Nanobody mutations against a Panagrellus redivivus USP8_dimer domain-containing protein

Target, the USP8_dimer domain-containing protein from Panagrellus redivivus (possibly a single domain of it): MPLIKVCQSLDSLYNIAMAYLTEKDIEKAFGYFLRFVDAVVEQLPKHPNYSSITPEYNDKLCRRTIHAISTAEKLKTEIFKSYCS

Starting nanobody (VHH), numbered sequentially rather than by an antibody scheme: QVQLVESGGGLVQAGGSLRLSCAASGRTRSINVMGWFRQAPGKERESVAAIILNSPGLHYADSVKGRFTISRDNSKNTVYLQMNSLKPEDTAVYYCAAFEVERSSGLDLEIYWGQGTQVTVSS

A model of the two together, with the target as the first chain:
Amino acid sequence: MPLIKVCQSLDSLYNIAMAYLTEKDIEKAFGYFLRFVDAVVEQLPKHPNYSSITPEYNDKLCRRTIHAISTAEKLKTEIFKSYCS
Amino acid sequence: QVQLVESGGGLVQAGGSLRLSCAASGRTRSINVMGWFRQAPGKERESVAAIILNSPGLHYADSVKGRFTISRDNSKNTVYLQMNSLKPEDTAVYYCAAFEVERSSGLDLEIYWGQGTQVTVSS
């Protein structure tokens, strides 16, 4: 898969996660945030053309990764409470 | 599992500098991201800086850009936060955090927190 299409998929995953968060579907938001994080930290660095990512786009990915992780942490706590309350 | 030990906090005058360290030990091979968070009394915990360990990804909160620098020592599984030009509003408990994406039966997030280190910036 070309690098440009990988980046488009990353943007789509993040936007989907944000949409579910806004709708308060916390389980789907959690899942899509984790798919985004996994793609950025495990999958993207293995791409043959990874070094072609601009510093600007890499900064955007890192901002979104940290936001996704922080949000997923809060969502995990909310999901746990919903099953145990 | 993973244990995180912070050090380097303390009391410093405004304009001063501090260097925080966070050493990770235990099952550290699968950690994906390490970072620093802070929480001031009566406020939510906020992200300060983070580093993606297997790629050249760095992130800083807008409030610390140009003043704080995150770095790491791969040989020691240690991350650092160099804090320069400190302001009274930087006063908080600073926490090191490590994040692991688990894949064994679907995706999950494992999060490890240090005990925190107090940073106090006096005017």

All structures and outcomes here were predicted, and none was checked by experiment.

Step 1. V33→F in CDR1 and P56→G in CDR2 were together disfavored by the calculation. V33 had packed against the target's I69, and the phenylalanine extended that contact to T65 and I66. Glycine gave up proline's packing on target Y50 and its backbone hydrogen bond to N58. Ring bulk or a more flexible loop could have been responsible, but the two mutations were not separated. The starting design remained the parent sequence.

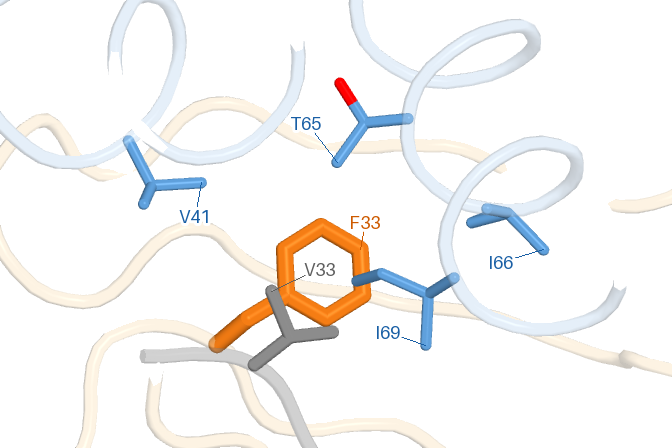
V33→F, with the old side chain in gray, the new one in orange and target residues V41, T65, I66 and I69 in blue. The close-ups each come from a single predicted structure, whose polar contacts are dashed; the discussion ignores those that don't recur across predictions.

Step 2. The calculation disfavored G57→T in CDR2 combined with L109→G in CDR3. Where G57 had only grazed target N58 and C62, threonine packed on both and hydrogen-bonded to N58. G109 kept the backbone hydrogen bond to target K76 but lost leucine's packing on L34, A72 and E73. Emptying that largely nonpolar site may have outweighed the gain in CDR2, and neither mutation was kept.

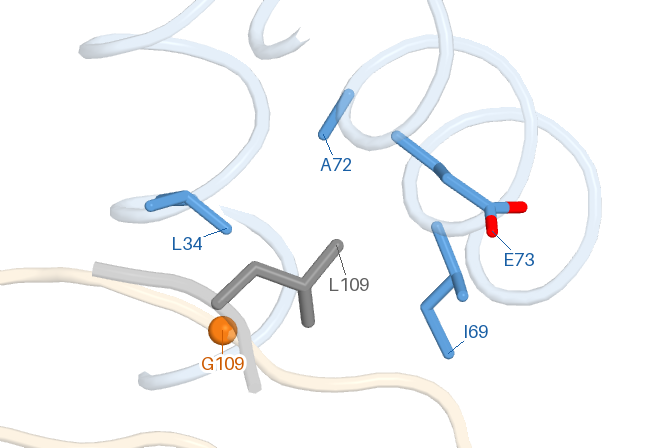
L109→G, shown with target L34, I69, A72 and E73.

Step 3. V33→Y, made alone, was strongly disfavored. Tyrosine lost valine's contact with target I69 and only brushed I66, while the binder's A50 also lost its packing on I66. A large ring with a polar tip seemed to fit poorly against these aliphatic side chains. V33 stayed.

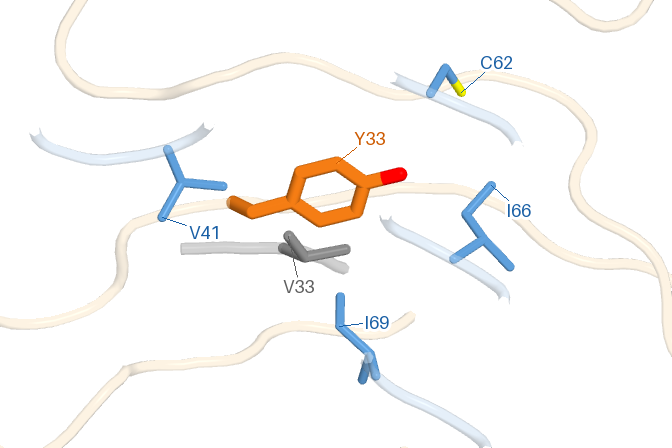
V33→Y beside target V41, C62, I66 and I69.

Step 4. Two CDR2 mutations, I52→M and P56→K, were favored by the calculation and entered the parent sequence. Methionine retained the contacts with target C62 and T65 and exchanged V41 for I66, perhaps because its flexible, unbranched chain could follow the helix surface. K56 made no stable contact, so proline's interactions with target Y50 and N58 proved dispensable in this combination. Elsewhere, binder N54 gained a hydrogen bond to E42 and binder L109 reached I69, while binder V101 left V37. Neither mutation could be credited alone.

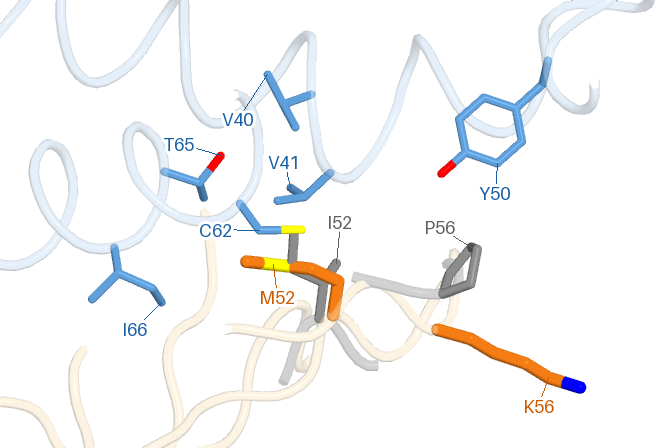
I52→M and P56→K, with target V40, V41, Y50, C62, T65 and I66.

Step 5. L107→F with D108→S in CDR3 was disfavored relative to the new parent sequence. Phenylalanine covered the same target residues as leucine: L34, R35 and D38. Serine, being uncharged, could not replace aspartate's salt bridge to target K76 and only grazed L34. The binder's R103 also lost its salt bridge to E42, though it gained packing on D38. The lost charge pairs offered a plausible explanation, and both mutations were dropped.

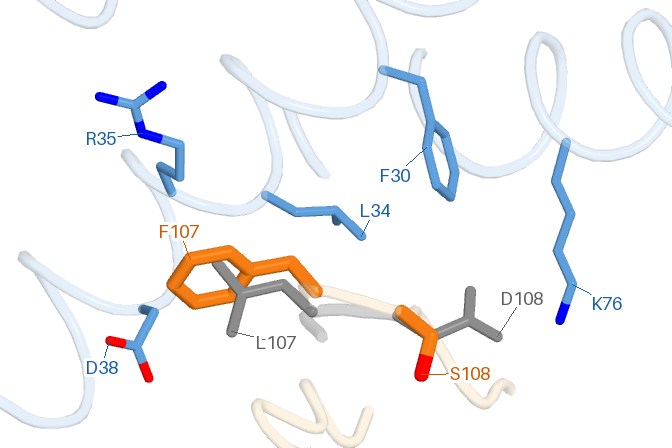
L107→F and D108→S near target F30, L34, R35, D38 and K76.

Step 6. Pairing S55→V in CDR2 with F99→M in CDR3 gave a design that the calculation disfavored. Valine still packed on target P45 and Y50 but had no hydroxyl to hydrogen-bond to Y50. Methionine, like the ring it replaced, touched target I69. Binder N54 lost its hydrogen bonds to E42 and the V41 backbone, and binder R103 lost its salt bridge to E42. A few contacts formed elsewhere but apparently did not compensate, so the parent sequence stood.

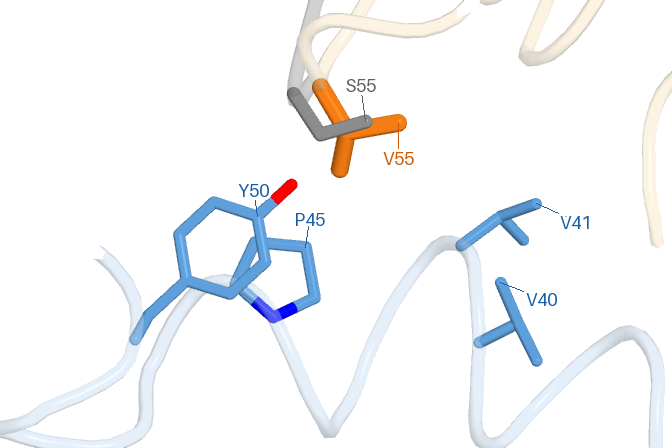
S55→V with target V40, V41, P45 and Y50.

Step 7. G57→Y and L107→Q were disfavored by a wide margin. Tyrosine added packing on target N58 and C62. Glutamine, however, made only glancing contact with L34, where leucine had lain across L34, R35 and D38. A polar amide was probably a poor substitute on this patch, although replacing glycine could also have strained CDR2. Neither mutation was retained.

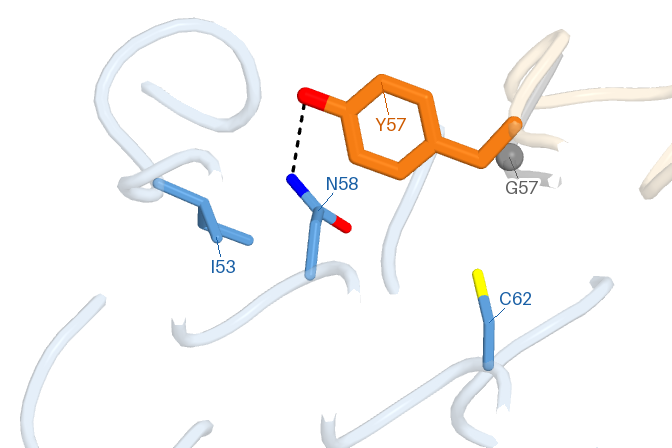
G57→Y next to target I53, N58 and C62.

Step 8. The calculation also strongly disfavored A50→L with G57→F, both in CDR2. L50 touched target I66 just as alanine had, and F57 packed on target Y50, N58 and C62. Meanwhile, binder N54 lost its hydrogen bond to the V41 backbone, R103 its salt bridge to E42, and L109 its contact with I69. The added bulk may have shifted the nanobody on the target. All three replacements of G57 had added local contacts in disfavored designs, though always alongside a second mutation. A50 and G57 were kept.

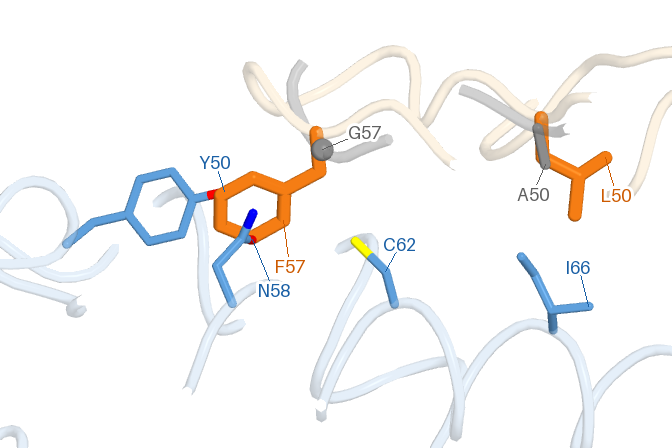
G57→F and A50→L among target Y50, N58, C62 and I66.

Step 9. On its own, D108→T was disfavored and was not carried forward. The salt bridge to target K76 gave way to a marginal contact with L34, as it had with serine in step 5. Binder V101 regained V37, evidently without making up the difference. This single mutation supported the inference that position 108 benefited from a negative charge opposite the lysine.

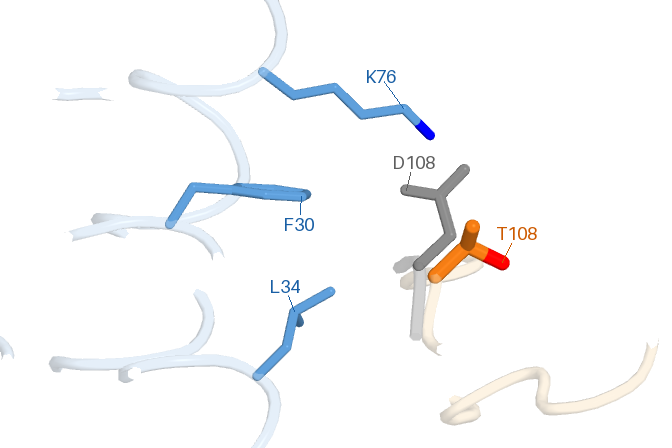
D108→T with target F30, L34 and K76.

Step 10. The calculation favored N54→I in CDR2, and it joined the parent sequence. Asparagine had hydrogen-bonded to target E42 and the backbone of V41, whereas isoleucine packed against E42 and P45. Binder S55 also lost its hydrogen bond to target Y50. Exposed hydrogen bonds compete with water, so covering the proline ring and the carbon chain of the glutamate may have been worth more than the three bonds lost.

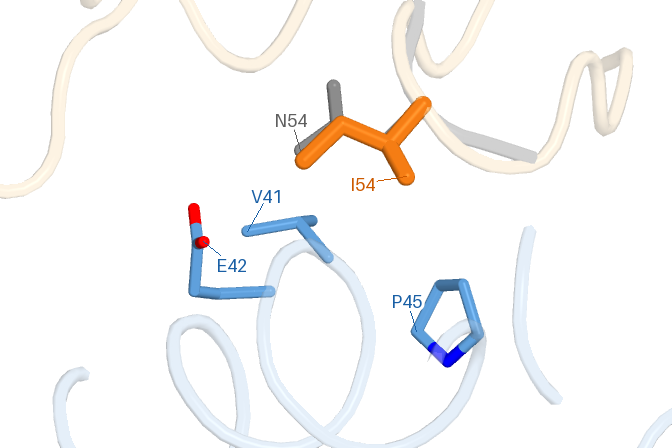
N54→I against target V41, E42 and P45.

Step 11. L58→P in CDR2 was heavily disfavored. Leucine had only brushed target C62, and proline made no lasting contact, but the effects spread. Binder N32 lost its hydrogen bond to E42, V33 left I69, and M52 moved from I66 toward V40. New hydrogen bonds ran from binder K56 to the target's S51 backbone and from binder H59 to target D59. Proline restricts the backbone and lacks an amide hydrogen, so it probably distorted the segment supporting the loop. L58 was retained.

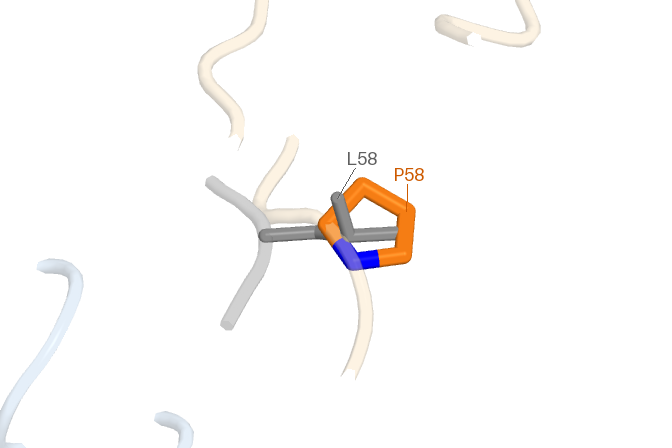
L58→P, with no target residue near enough to be drawn.

Step 12. With V33→I, the calculation showed no clear preference, and the parent sequence kept valine. Isoleucine preserved the contact with target I69 and added V41, while binder N32 lost its hydrogen bond to E42. Read alongside steps 1 and 3, this suggested that the site tolerated one more carbon on a branched side chain better than it tolerated an aromatic ring.

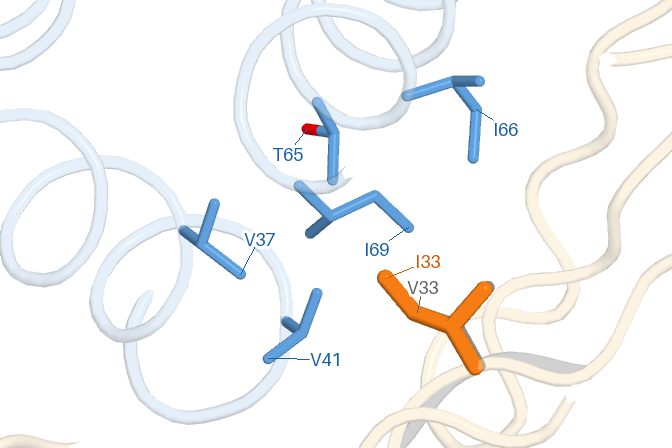
V33→I with target V37, V41, T65, I66 and I69.

Step 13. M52→Y in CDR2 together with V101→R in CDR3 was strongly disfavored and discarded. Methionine had packed on target C62, T65 and I66, and valine on D38. The mutant could not be placed on the target with confidence, so there were no new contacts to explain the result. Both side chains had grown, which made crowding possible, but neither could be singled out.

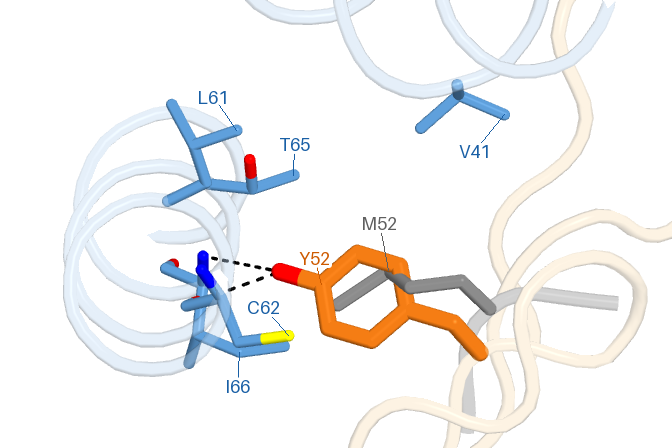
M52→Y, drawn with target V41, L61, C62, T65 and I66.

Step 14. Two CDR3 mutations, F99→Y and R103→A, were sharply disfavored by the calculation. Tyrosine maintained the packing on target I69. Alanine lost contact altogether where arginine had formed salt bridges with target D38 and E42. Binder V101 also shifted from D38 to V37, and binder H59 left C62. Removing the positive charge from this acidic patch was the likelier cause, although the new hydroxyl was not tested alone. The parent sequence was unchanged.

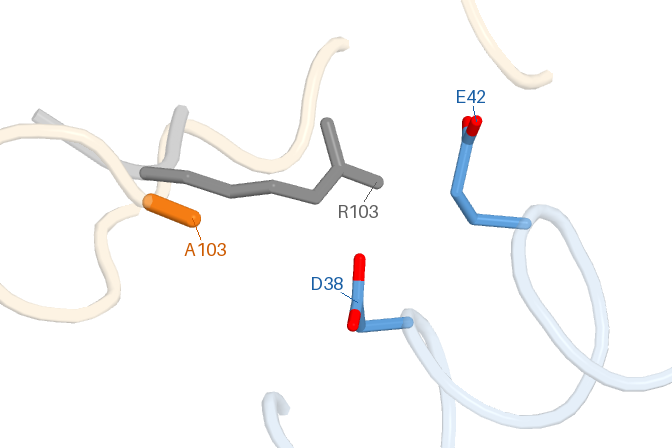
R103→A opposite target D38 and E42.

Step 15. H59→Y in CDR2 and L109→F in CDR3 were favored as a pair, and both were carried forward. Tyrosine packed on the same target residues as histidine: C62, R63 and I66. Phenylalanine kept leucine's contacts with L34, A72 and E73 and the backbone hydrogen bond to K76, and added packing on F30 and K76. Binder F99 also reached V37, while binder R103 let go of E42 but held D38. Better filling of the site emptied in step 2 was a reasonable explanation, though Y59 may have contributed.

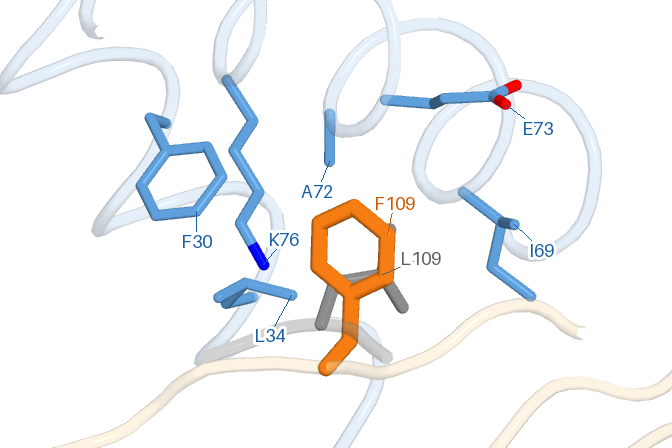
L109→F among target F30, L34, I69, A72, E73 and K76.

Step 16. F99→H with L107→V, both in CDR3, was strongly disfavored and was not adopted. The smaller, more polar histidine kept target I69 but lost V37. The shorter valine only grazed L34 and no longer reached R35 or D38, much like glutamine in step 7. Binder F109 lost its packing on K76 and binder W113 its hydrogen bond to E73. A new salt bridge from binder E110 to K76 apparently could not offset the thinner packing.

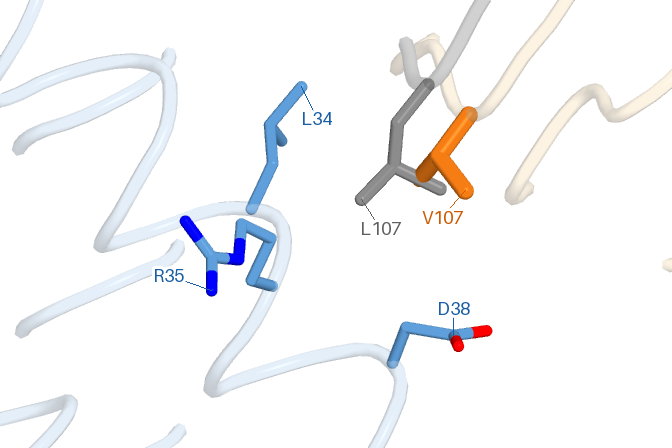
L107→V beside target L34, R35 and D38.

The best design overall came from step 15 and carried I52→M, N54→I, P56→K, H59→Y and L109→F. The calculation strongly favored it over the starting nanobody and predicted its interface with confidence.

Final sequence: QVQLVESGGGLVQAGGSLRLSCAASGRTRSINVMGWFRQAPGKERESVAAIMLISKGLYYADSVKGRFTISRDNSKNTVYLQMNSLKPEDTAVYYCAAFEVERSSGLDFEIYWGQGTQVTVSS

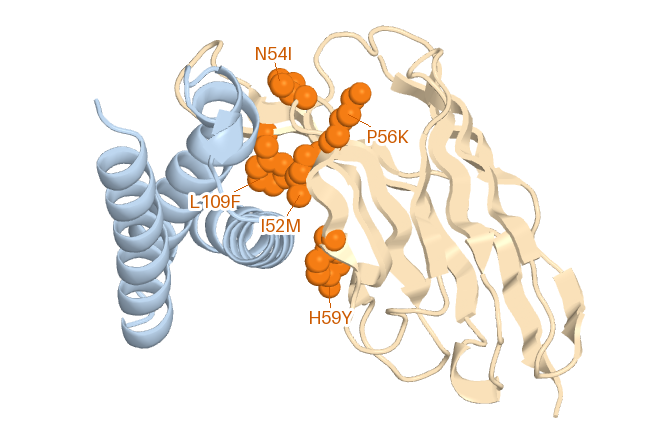
The whole final complex, with the target in pale blue, the binder in pale orange and the side chains that differ from the start as orange spheres.

Against this helical surface, the predictions favor well-fitted nonpolar packing supported by complementary charges. In CDR3, they favor a large hydrophobic side chain at 109, with phenylalanine reaching target F30, L34 and A72. Leucine at 107 covers L34, R35 and D38, and phenylalanine at 99 covers V37 and I69. In CDR2, the preferred design places M52 and Y59 on the helix bearing target C62 and I66, with nonpolar I54 against P45. Position 33 suits valine or isoleucine, facing target I69. The charge pairs to preserve are binder D108 with target K76 and, less directly tested, binder R103 with target D38. Framework residues E44 and R45 also pair with target K74 and E73 in the model, but were never varied.

The clearest mutations to avoid, each disfavored alone, are tyrosine at 33, proline at 58 and replacement of the acid at 108 with threonine. Paired mutations also caution against aromatic rings at 57, short or polar side chains at 107, and stripping the side chain from 103 or 109. Extra contacts alone do not guarantee better predicted binding, and a hydrogen bond can be worth trading for a good nonpolar fit.